# Side-chain requirements for a minibinder against a PAS domain-containing protein

An exposed β-strand poses a mixed chemical problem. Its backbone offers hydrogen bonds, but a partner must also accommodate the nonpolar and charged side chains around it. Here such a strand lies beside helices in a PAS domain-containing protein from Alphaproteobacteria, and a 65-residue minibinder meets it with two strands and a helix.

Target sequence: MTKQAVFQGVTIAQRTLIEYWQRLRSEAGAVPRDAIDPGVLRSMLASISLVQFDASGDGRFRIAGSRLRDIFGMEARGRRVADVVGDHGDTYSLGLSAALERRAPVGGVIEEGGSVHAWLRLPLADANGQLTMVLCHDELLPSRRLAIPSTGSNSTVHKSSSRAAA

Starting binder: MTVFYVSERVGEKTYKAYAIEEIPPGPGAAELYERLRRKFLEKFARVIAAAKRLHRKRMRRRARQ

Backbone model:
Amino acid sequence: MTKQAVFQGVTIAQRTLIEYWQRLRSEAGAVPRDAIDPGVLRSMLASISLVQFDASGDGRFRIAGSRLRDIFGMEARGRRVADVVGDHGDTYSLGLSAALERRAPVGGVIEEGGSVHAWLRLPLADANGQLTMVLCHDELLPSRRLAIPSTGSNSTVHKSSSRAAA
Amino acid sequence: MTVFYVSERVGEKTYKAYAIEEIPPGPGAAELYERLRRKFLEKFARVIAAAKRLHRKRMRRRARQ
Repeated sequence: MTKQAVFQGVTIAQRTLIEYWQRLRSEAGAVPRDAIDPGVLRSMLASISLVQFDASGDGRFRIAGSRLRDIFGMEARGRRVADVVGDHGDTYSLGLSAALERRAPVGGVIEEGGSVHAWLRLPLADANGQLTMVLCHDELLPSRRLAIPSTGSNSTVHKSSSRAAA
Repeated sequence: MTVFYVSERVGEKTYKAYAIEEIPPGPGAAELYERLRRKFLEKFARVIAAAKRLHRKRMRRRARQ
């Protein structure tokens, strides 16, 4: 029973971005930041940001779409991720390290009161070939707008309850 | 392609997370699968622990009001 994977919490734009990233990776083994063509992503650029981590592990926004201002309540371009997280909750930064550590797409949602913050993190290699950058997509939308990317996948889905209360 | 997915509710918030992995077939694939699954669940468990701490803090503030 793994012919379909149902991803509740992946927006249509995010599915498109994952598929784009995967297409680029299959040739190179990693996706260089320079391989990302903003023209391909034109319709979603407002929701796109780019974070670069330095050797000390500090992440900083290099690019920040205008919708991030709506989500975080501040201009993010040029700021440390730690400064942004301190004002707007812990969840934004969680996918960043996970994407780099796993070398793979990670994403998720936070739902509250019929409202959804859907987030996606895609690891990218810098000019030296090191995975130090993360391409991010973030949307805030009503829960009923979430797409389910289930067709054609040979994927395994693991679901956990909140209370394994063992 | 392998997709790990979890969902957990804390108070009025629901946290959902996924990771998309490529696991090459061959010797060691099952071990790699289990290692990646455990790491994903460990990262998510940290998210949930933080969410529960914040939820308890909010409930204490409301009880004083």

All structures and outcomes here come from computation, not from laboratory measurement. Each round compares a variant with the parent, the best design so far, and replacements are carried forward only where stated.

## 1. Ile20Trp

Ile20, on the binder's second strand, rests against target Ile18 and forms a backbone hydrogen bond with target Pro105. Relative to the parent, Ile20Trp is predicted to disfavor complex formation. The indole reaches target Val10, Ile18, Pro105 and Val106, but the hydrogen bond disappears, suggesting that its bulk disturbs strand pairing.

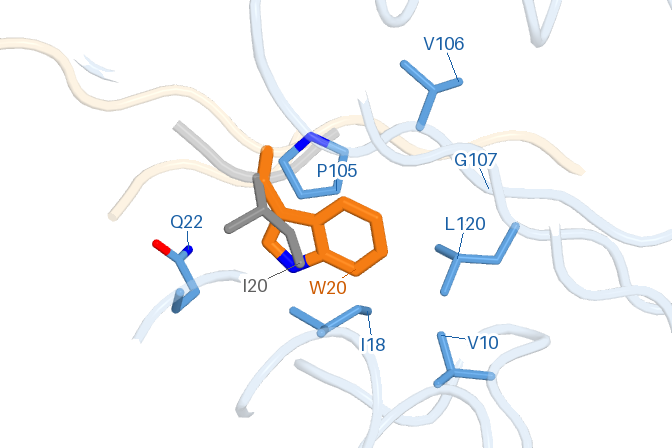
Ile20Trp near target Val10, Ile18 and Pro105, with the old side chain gray, the new one orange and target residues blue. These views use one predicted model apiece and draw its polar contacts as dashes; the text goes by what most predictions agree on, which may be fewer bonds.

## 2. Thr2Lys and Tyr15Glu

First-strand Thr2 grazes target Ser155 and Thr156, while second-strand Tyr15 lies against target Thr91 and Ile110. Predicted binding under these replacements is impaired. The binder shifts, Lys2 finds no lasting partner, and Glu15 hydrogen-bonds to target Thr91. That bond may not repay the lost aromatic packing, although either replacement could be responsible.

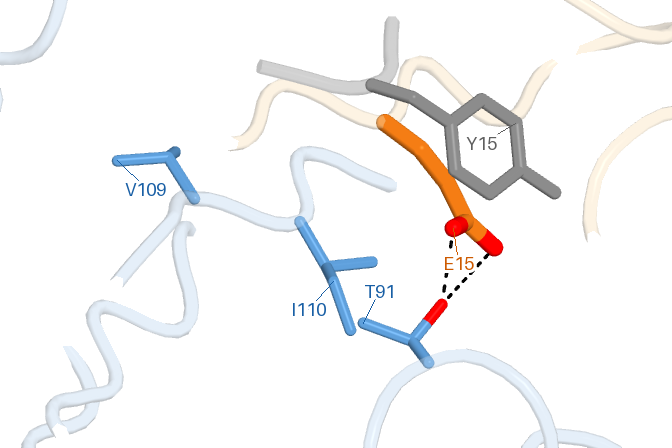
Tyr15Glu beside target Thr91, Val109 and Ile110.

## 3. Arg9Asn and Ala19Gln

First-strand Arg9 has no persistent target contact, whereas second-strand Ala19 touches target Arg102. If both replacements are introduced, binding is expected to weaken greatly. The variant cannot be placed reliably, so no contacts explain the loss.

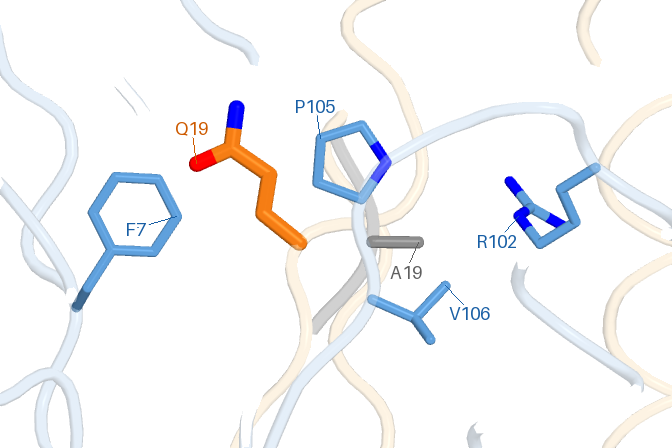
Ala19Gln, overlaid on the parent's pose, near target Arg102, Pro105 and Val106.

## 4. Val6Ala and Tyr18Phe

First-strand Val6 contacts target Ser160. Second-strand Tyr18 covers target Phe7, Val10, Gly107 and Gly108, pairing with the Gly107 backbone. Relative to the parent, the replacements seem to disfavor the modelled complex. In a shifted pose, Ala6 loses steady contact, while Phe18 keeps the backbone bond but exchanges target Phe7 for Val106. Either the shortened side chain or the missing hydroxyl may matter.

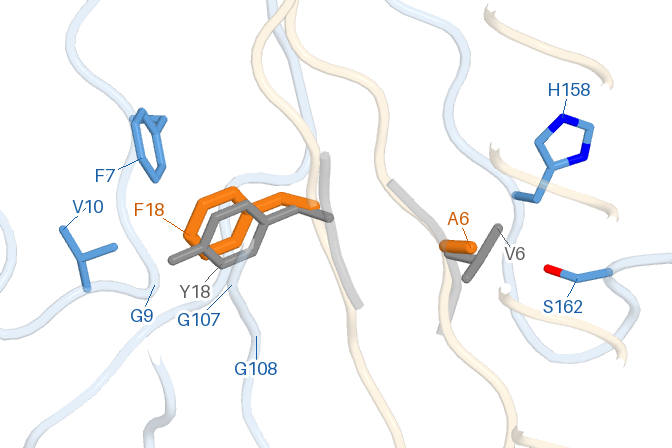
Tyr18Phe and Val6Ala with target Phe7, Val10, Gly107 and His158.

## 5. Glu12Leu

Glu12, in the loop between the binder's strands, brushes target Glu111, Glu112 and Gly113. Computed binding under Glu12Leu is severely impaired. No dependable pose emerges to show why, though leucine may be poorly suited to this turn.

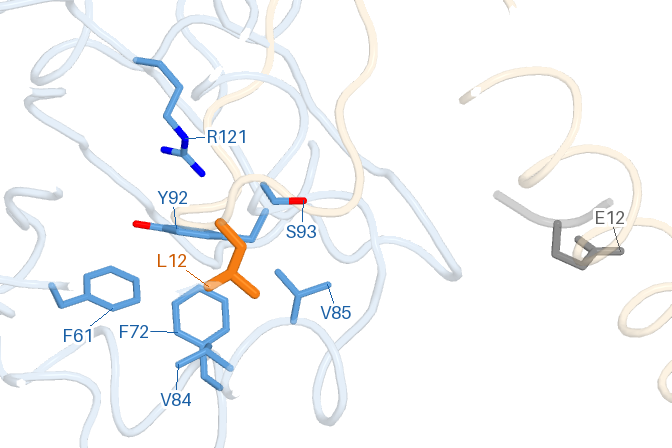
Glu12Leu, superimposed on the parent's pose, with target Phe61, Phe72 and Tyr92.

## 6. Lys13His and Tyr33Asn

Second-strand Lys13 lies against target Glu112, and Tyr33 of the binder's helix against target Thr156. With both replacements, binding is predicted to weaken sharply. The resulting geometry is uncertain, and neither change can be singled out.

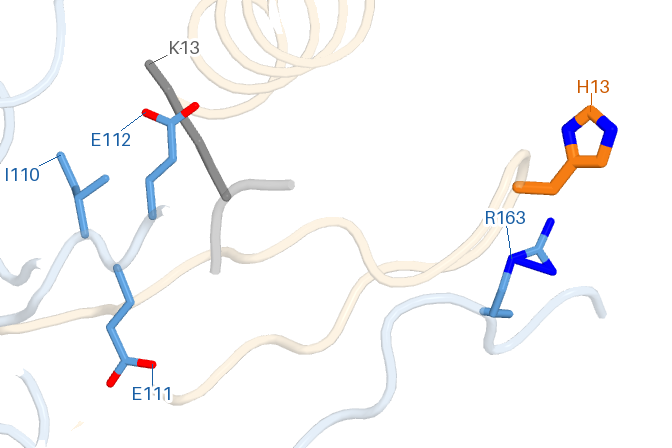
Lys13His, overlaid on the parent's pose, near target Ile110, Glu111 and Glu112.

## 7. Tyr5Gln and Ser7Glu

On the binder's first strand, Tyr5 contacts target Val157 and pairs with the backbone of target His158 and Lys159, while Ser7 skims target Ser160. These replacements seem to leave predicted complex formation essentially unaffected. Gln5 only grazes target Gln8 and Val157, and Glu7 stays peripheral. Elsewhere, binder Lys43 gains a hydrogen bond to target Ser97. The ring at position 5 appears dispensable.

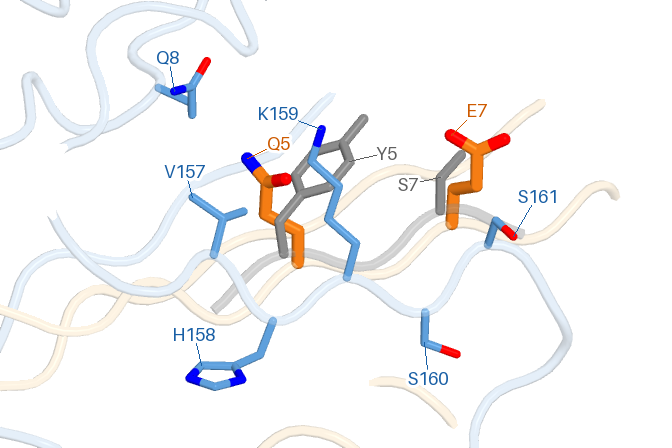
Tyr5Gln and Ser7Glu near target Gln8, Val157 and Ser160.

## 8. Lys13Ala and Ala19Lys

Binder Lys13 and Ala19 contact target Glu112 and Arg102, respectively. Modelled binding under these replacements is greatly impaired, with no trustworthy pose. Repulsion between Lys19 and target Arg102 is plausible, but cannot be separated from the effect of Lys13Ala.

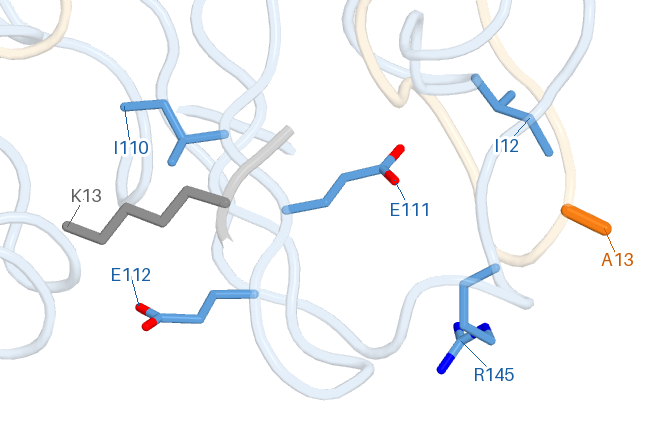
Lys13Ala, placed on the parent's pose, near target Ile110, Glu111 and Glu112.

## 9. Ala19Lys and Ile20Lys

Binder Ala19 faces target Arg102, and its neighbor Ile20 faces target Ile18. If both become lysine, binding is expected to weaken drastically. Contacts cannot be assigned with confidence, but two positive charges probably sit badly between an arginine and a nonpolar patch.

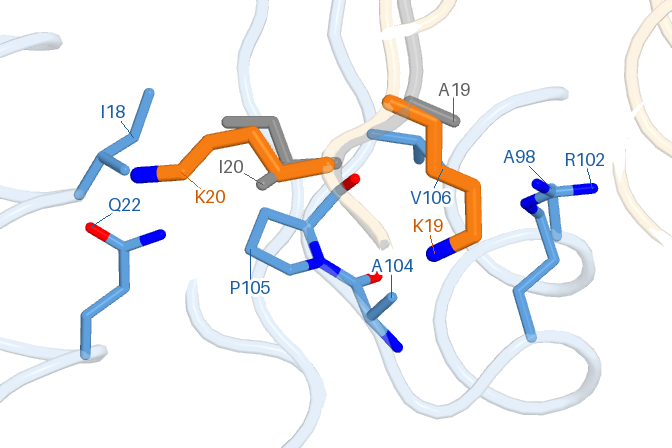
Ile20Lys and Ala19Lys, overlaid on the parent's pose, near target Ile18, Arg102 and Pro105.

## 10. Glu8Tyr

First-strand Glu8 lightly touches target Ser161, Ser162 and Arg163. Relative to the parent, Glu8Tyr is predicted to disfavor complex formation strongly. The variant has no reliable placement, and such marginal original contacts do not explain so large an effect.

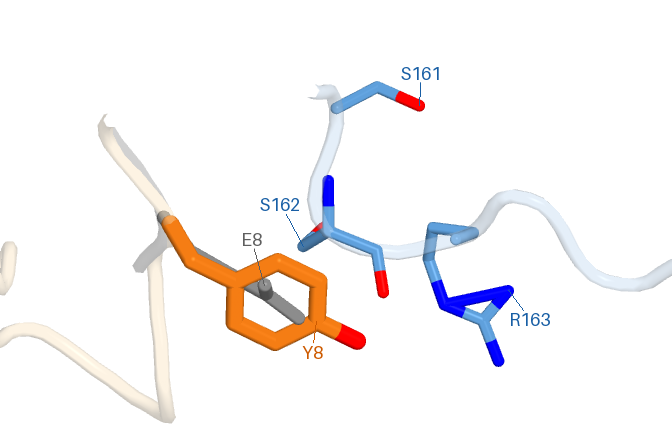
Glu8Tyr, superimposed on the parent's pose, beside target Ser161, Ser162 and Arg163.

## 11. Phe4His and Tyr18Met

First-strand Phe4 grazes target Arg102, Thr156 and His158, while binder Tyr18 covers the patch around target Val10 and Gly108. Predicted binding under this pair is impaired. His4 remains peripheral. Met18 keeps the backbone bond to target Gly107 but packs only against Gly9, suggesting that a flexible chain covers this surface less well than a ring.

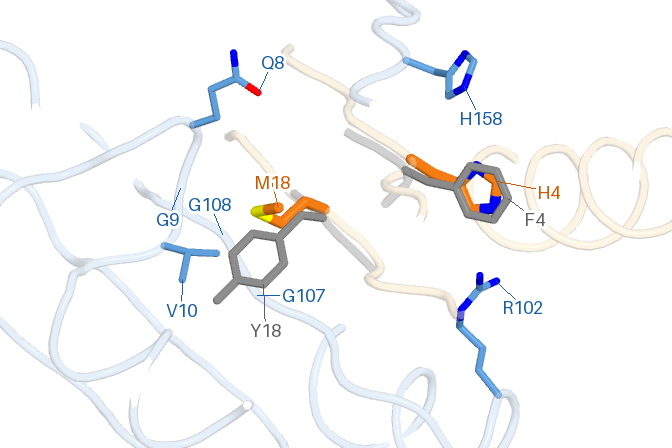
Tyr18Met and Phe4His with target Gly9, Arg102, Gly107 and His158.

## 12. Glu8Arg and Lys13Asn

Binder Glu8 skims the target segment from Ser161 to Arg163, and binder Lys13 meets target Glu112. If both are replaced, computed binding weakens greatly. No credible pose results. Charge reversal near target Arg163 might contribute, but its effect is not isolated.

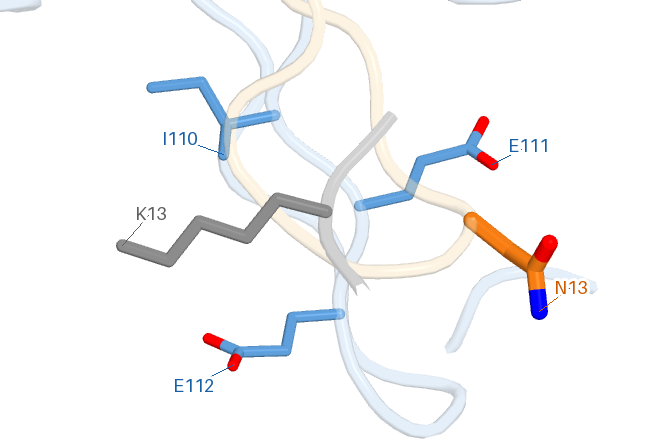
Lys13Asn, placed on the parent's pose, near target Ile110, Glu111 and Glu112.

## 13. Ala17Ser

Second-strand Ala17 makes only glancing contact with target Gly107 and Gly108. Ala17Ser is predicted to leave complex formation about the same. Serine brushes both glycines and target Trp119, and is probably small enough to fit much as alanine does.

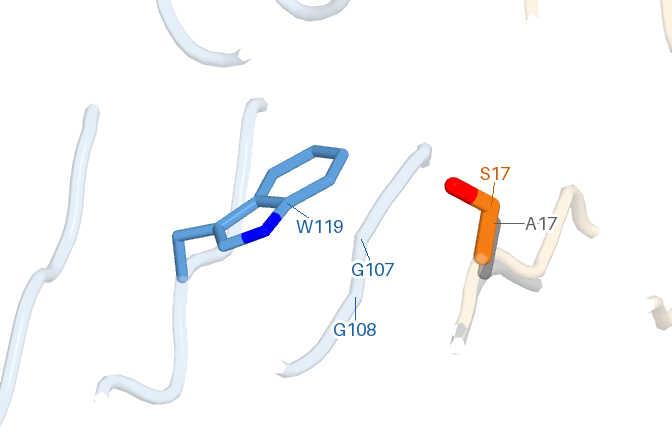
Ala17Ser beside target Gly107, Gly108 and Trp119.

## 14. Phe4His and Tyr18Leu

Binder Phe4 sits at the interface margin, whereas Tyr18 spans target Phe7, Val10, Gly107 and Gly108. Modelled binding under these replacements is impaired. The binder docks differently, with His4 just reaching target Val109 and Leu18 target Leu94. Losing the ring at position 18 may remove an anchor, although Phe4His again confounds the comparison.

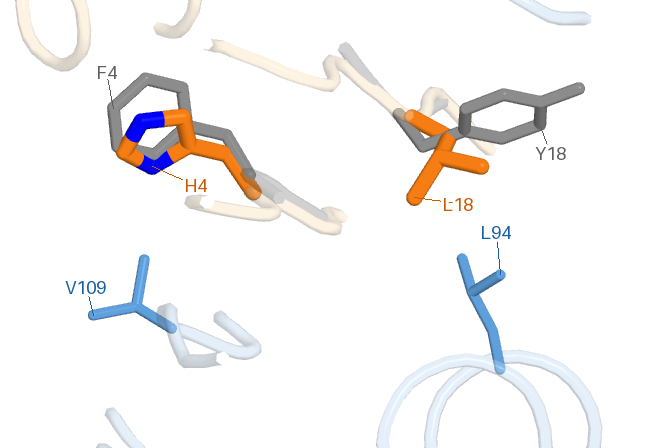
Tyr18Leu and Phe4His near target Leu94 and Val109, with the parent overlaid on the variant's pose.

## 15. Lys39Glu and Lys43Phe

On the binder's helix, Lys39 grazes target Arg102, and Lys43 forms a salt bridge with target Glu101. If both replacements are introduced, binding is predicted to improve greatly, and this variant becomes the parent.

Phe43 settles against target Gly95, Ala98 and Val106, whose small or nonpolar side chains suit an aromatic ring. Burying this surface probably outweighs the lost salt bridge. Glu39 still only brushes target Arg102, but its opposite charge may help, so neither replacement earns sole credit. Farther along, binder Arg58 gains a salt bridge with target Glu112.

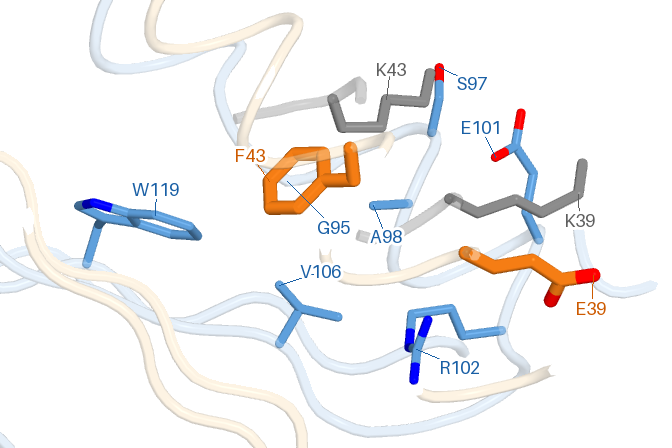
Lys43Phe and Lys39Glu with target Gly95, Ala98, Glu101, Arg102 and Val106.

## 16. Glu8Gln and Ala19Tyr

In the new parent, Glu8 has no lasting target contact, and Ala19 touches target Arg102. Relative to this parent, the pair seems to leave computed complex formation roughly unchanged. Gln8 remains unengaged, and Tyr19 contacts target Arg102 and Val106. The pose shifts, costing the backbone hydrogen bonds from binder Ile20 and Leu36 to target Pro105 and Arg102, respectively. Gains and losses may cancel, and size alone seems unlikely to explain the earlier results at position 19.

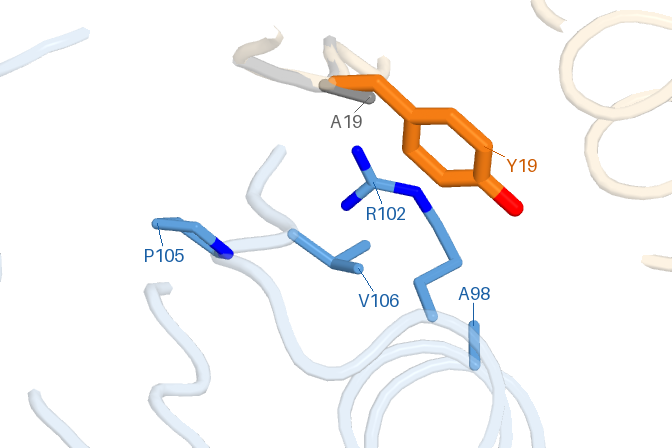
Ala19Tyr near target Ala98, Arg102, Pro105 and Val106.

## 17. Lys13Val

Binder Lys13 still rests against target Glu112. Predicted binding under Lys13Val is improved, and the replacement is kept. Valine preserves that contact while the pose shifts, bringing binder Tyr18 against target Leu120, and binder Phe43 and Arg46 against target Leu94. Its β-branched side chain may stabilize the strand, a feature absent from the histidine, alanine and asparagine tried earlier alongside other replacements.

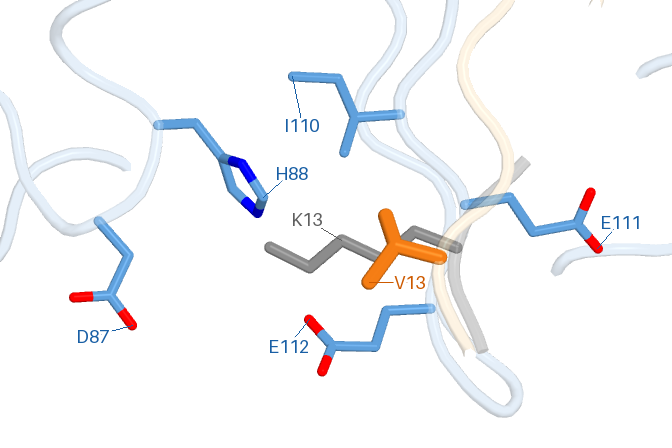
Lys13Val near target His88, Ile110 and Glu112.

## What the target asks of a binder

The best design carries Lys13Val, Lys39Glu and Lys43Phe. Its interface is modelled with confidence, and its predicted binding is far better than that of the starting design.

Final binder: MTVFYVSERVGEVTYKAYAIEEIPPGPGAAELYERLRREFLEFFARVIAAAKRLHRKRMRRRARQ

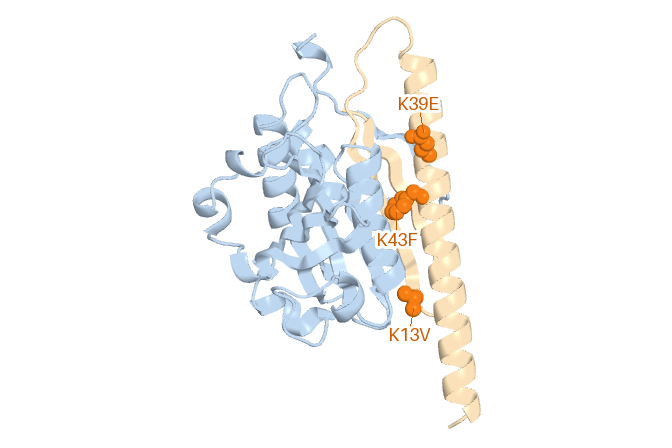
The final complex, with the target pale blue, the binder pale orange, and Lys13Val, Lys39Glu and Lys43Phe as orange spheres.

The predictions favor a binder strand whose positions 14, 16, 18 and 20 pair with the backbone of target Glu111, Val109, Gly107 and Pro105. Along it, they prefer valine at 13 and isoleucine over tryptophan at 20. Paired replacements also support tyrosine at 15, against target Ile110, and at 18, over target Val10, Gly107 and Gly108.

On the binder's helix, they favor phenylalanine at 43, against target Leu94, Gly95, Ala98 and Val106, together with glutamate at 39. Complementary charges border this nonpolar contact: binder Glu21 meets target Arg102, binder Arg53 meets target Asp90, and binder Arg58 meets target Asp87 and Glu112.

Binder positions 5, 7 and 17 tolerate the polar replacements tried, and position 19 accepts alanine or, alongside Glu8Gln, tyrosine. The predictions argue against leucine at 12 and tyrosine at 8 and, less certainly because the changes come in pairs, against glutamate at 15, glutamine at 19, lysine at 19 or 20, and giving up the tyrosine at 18.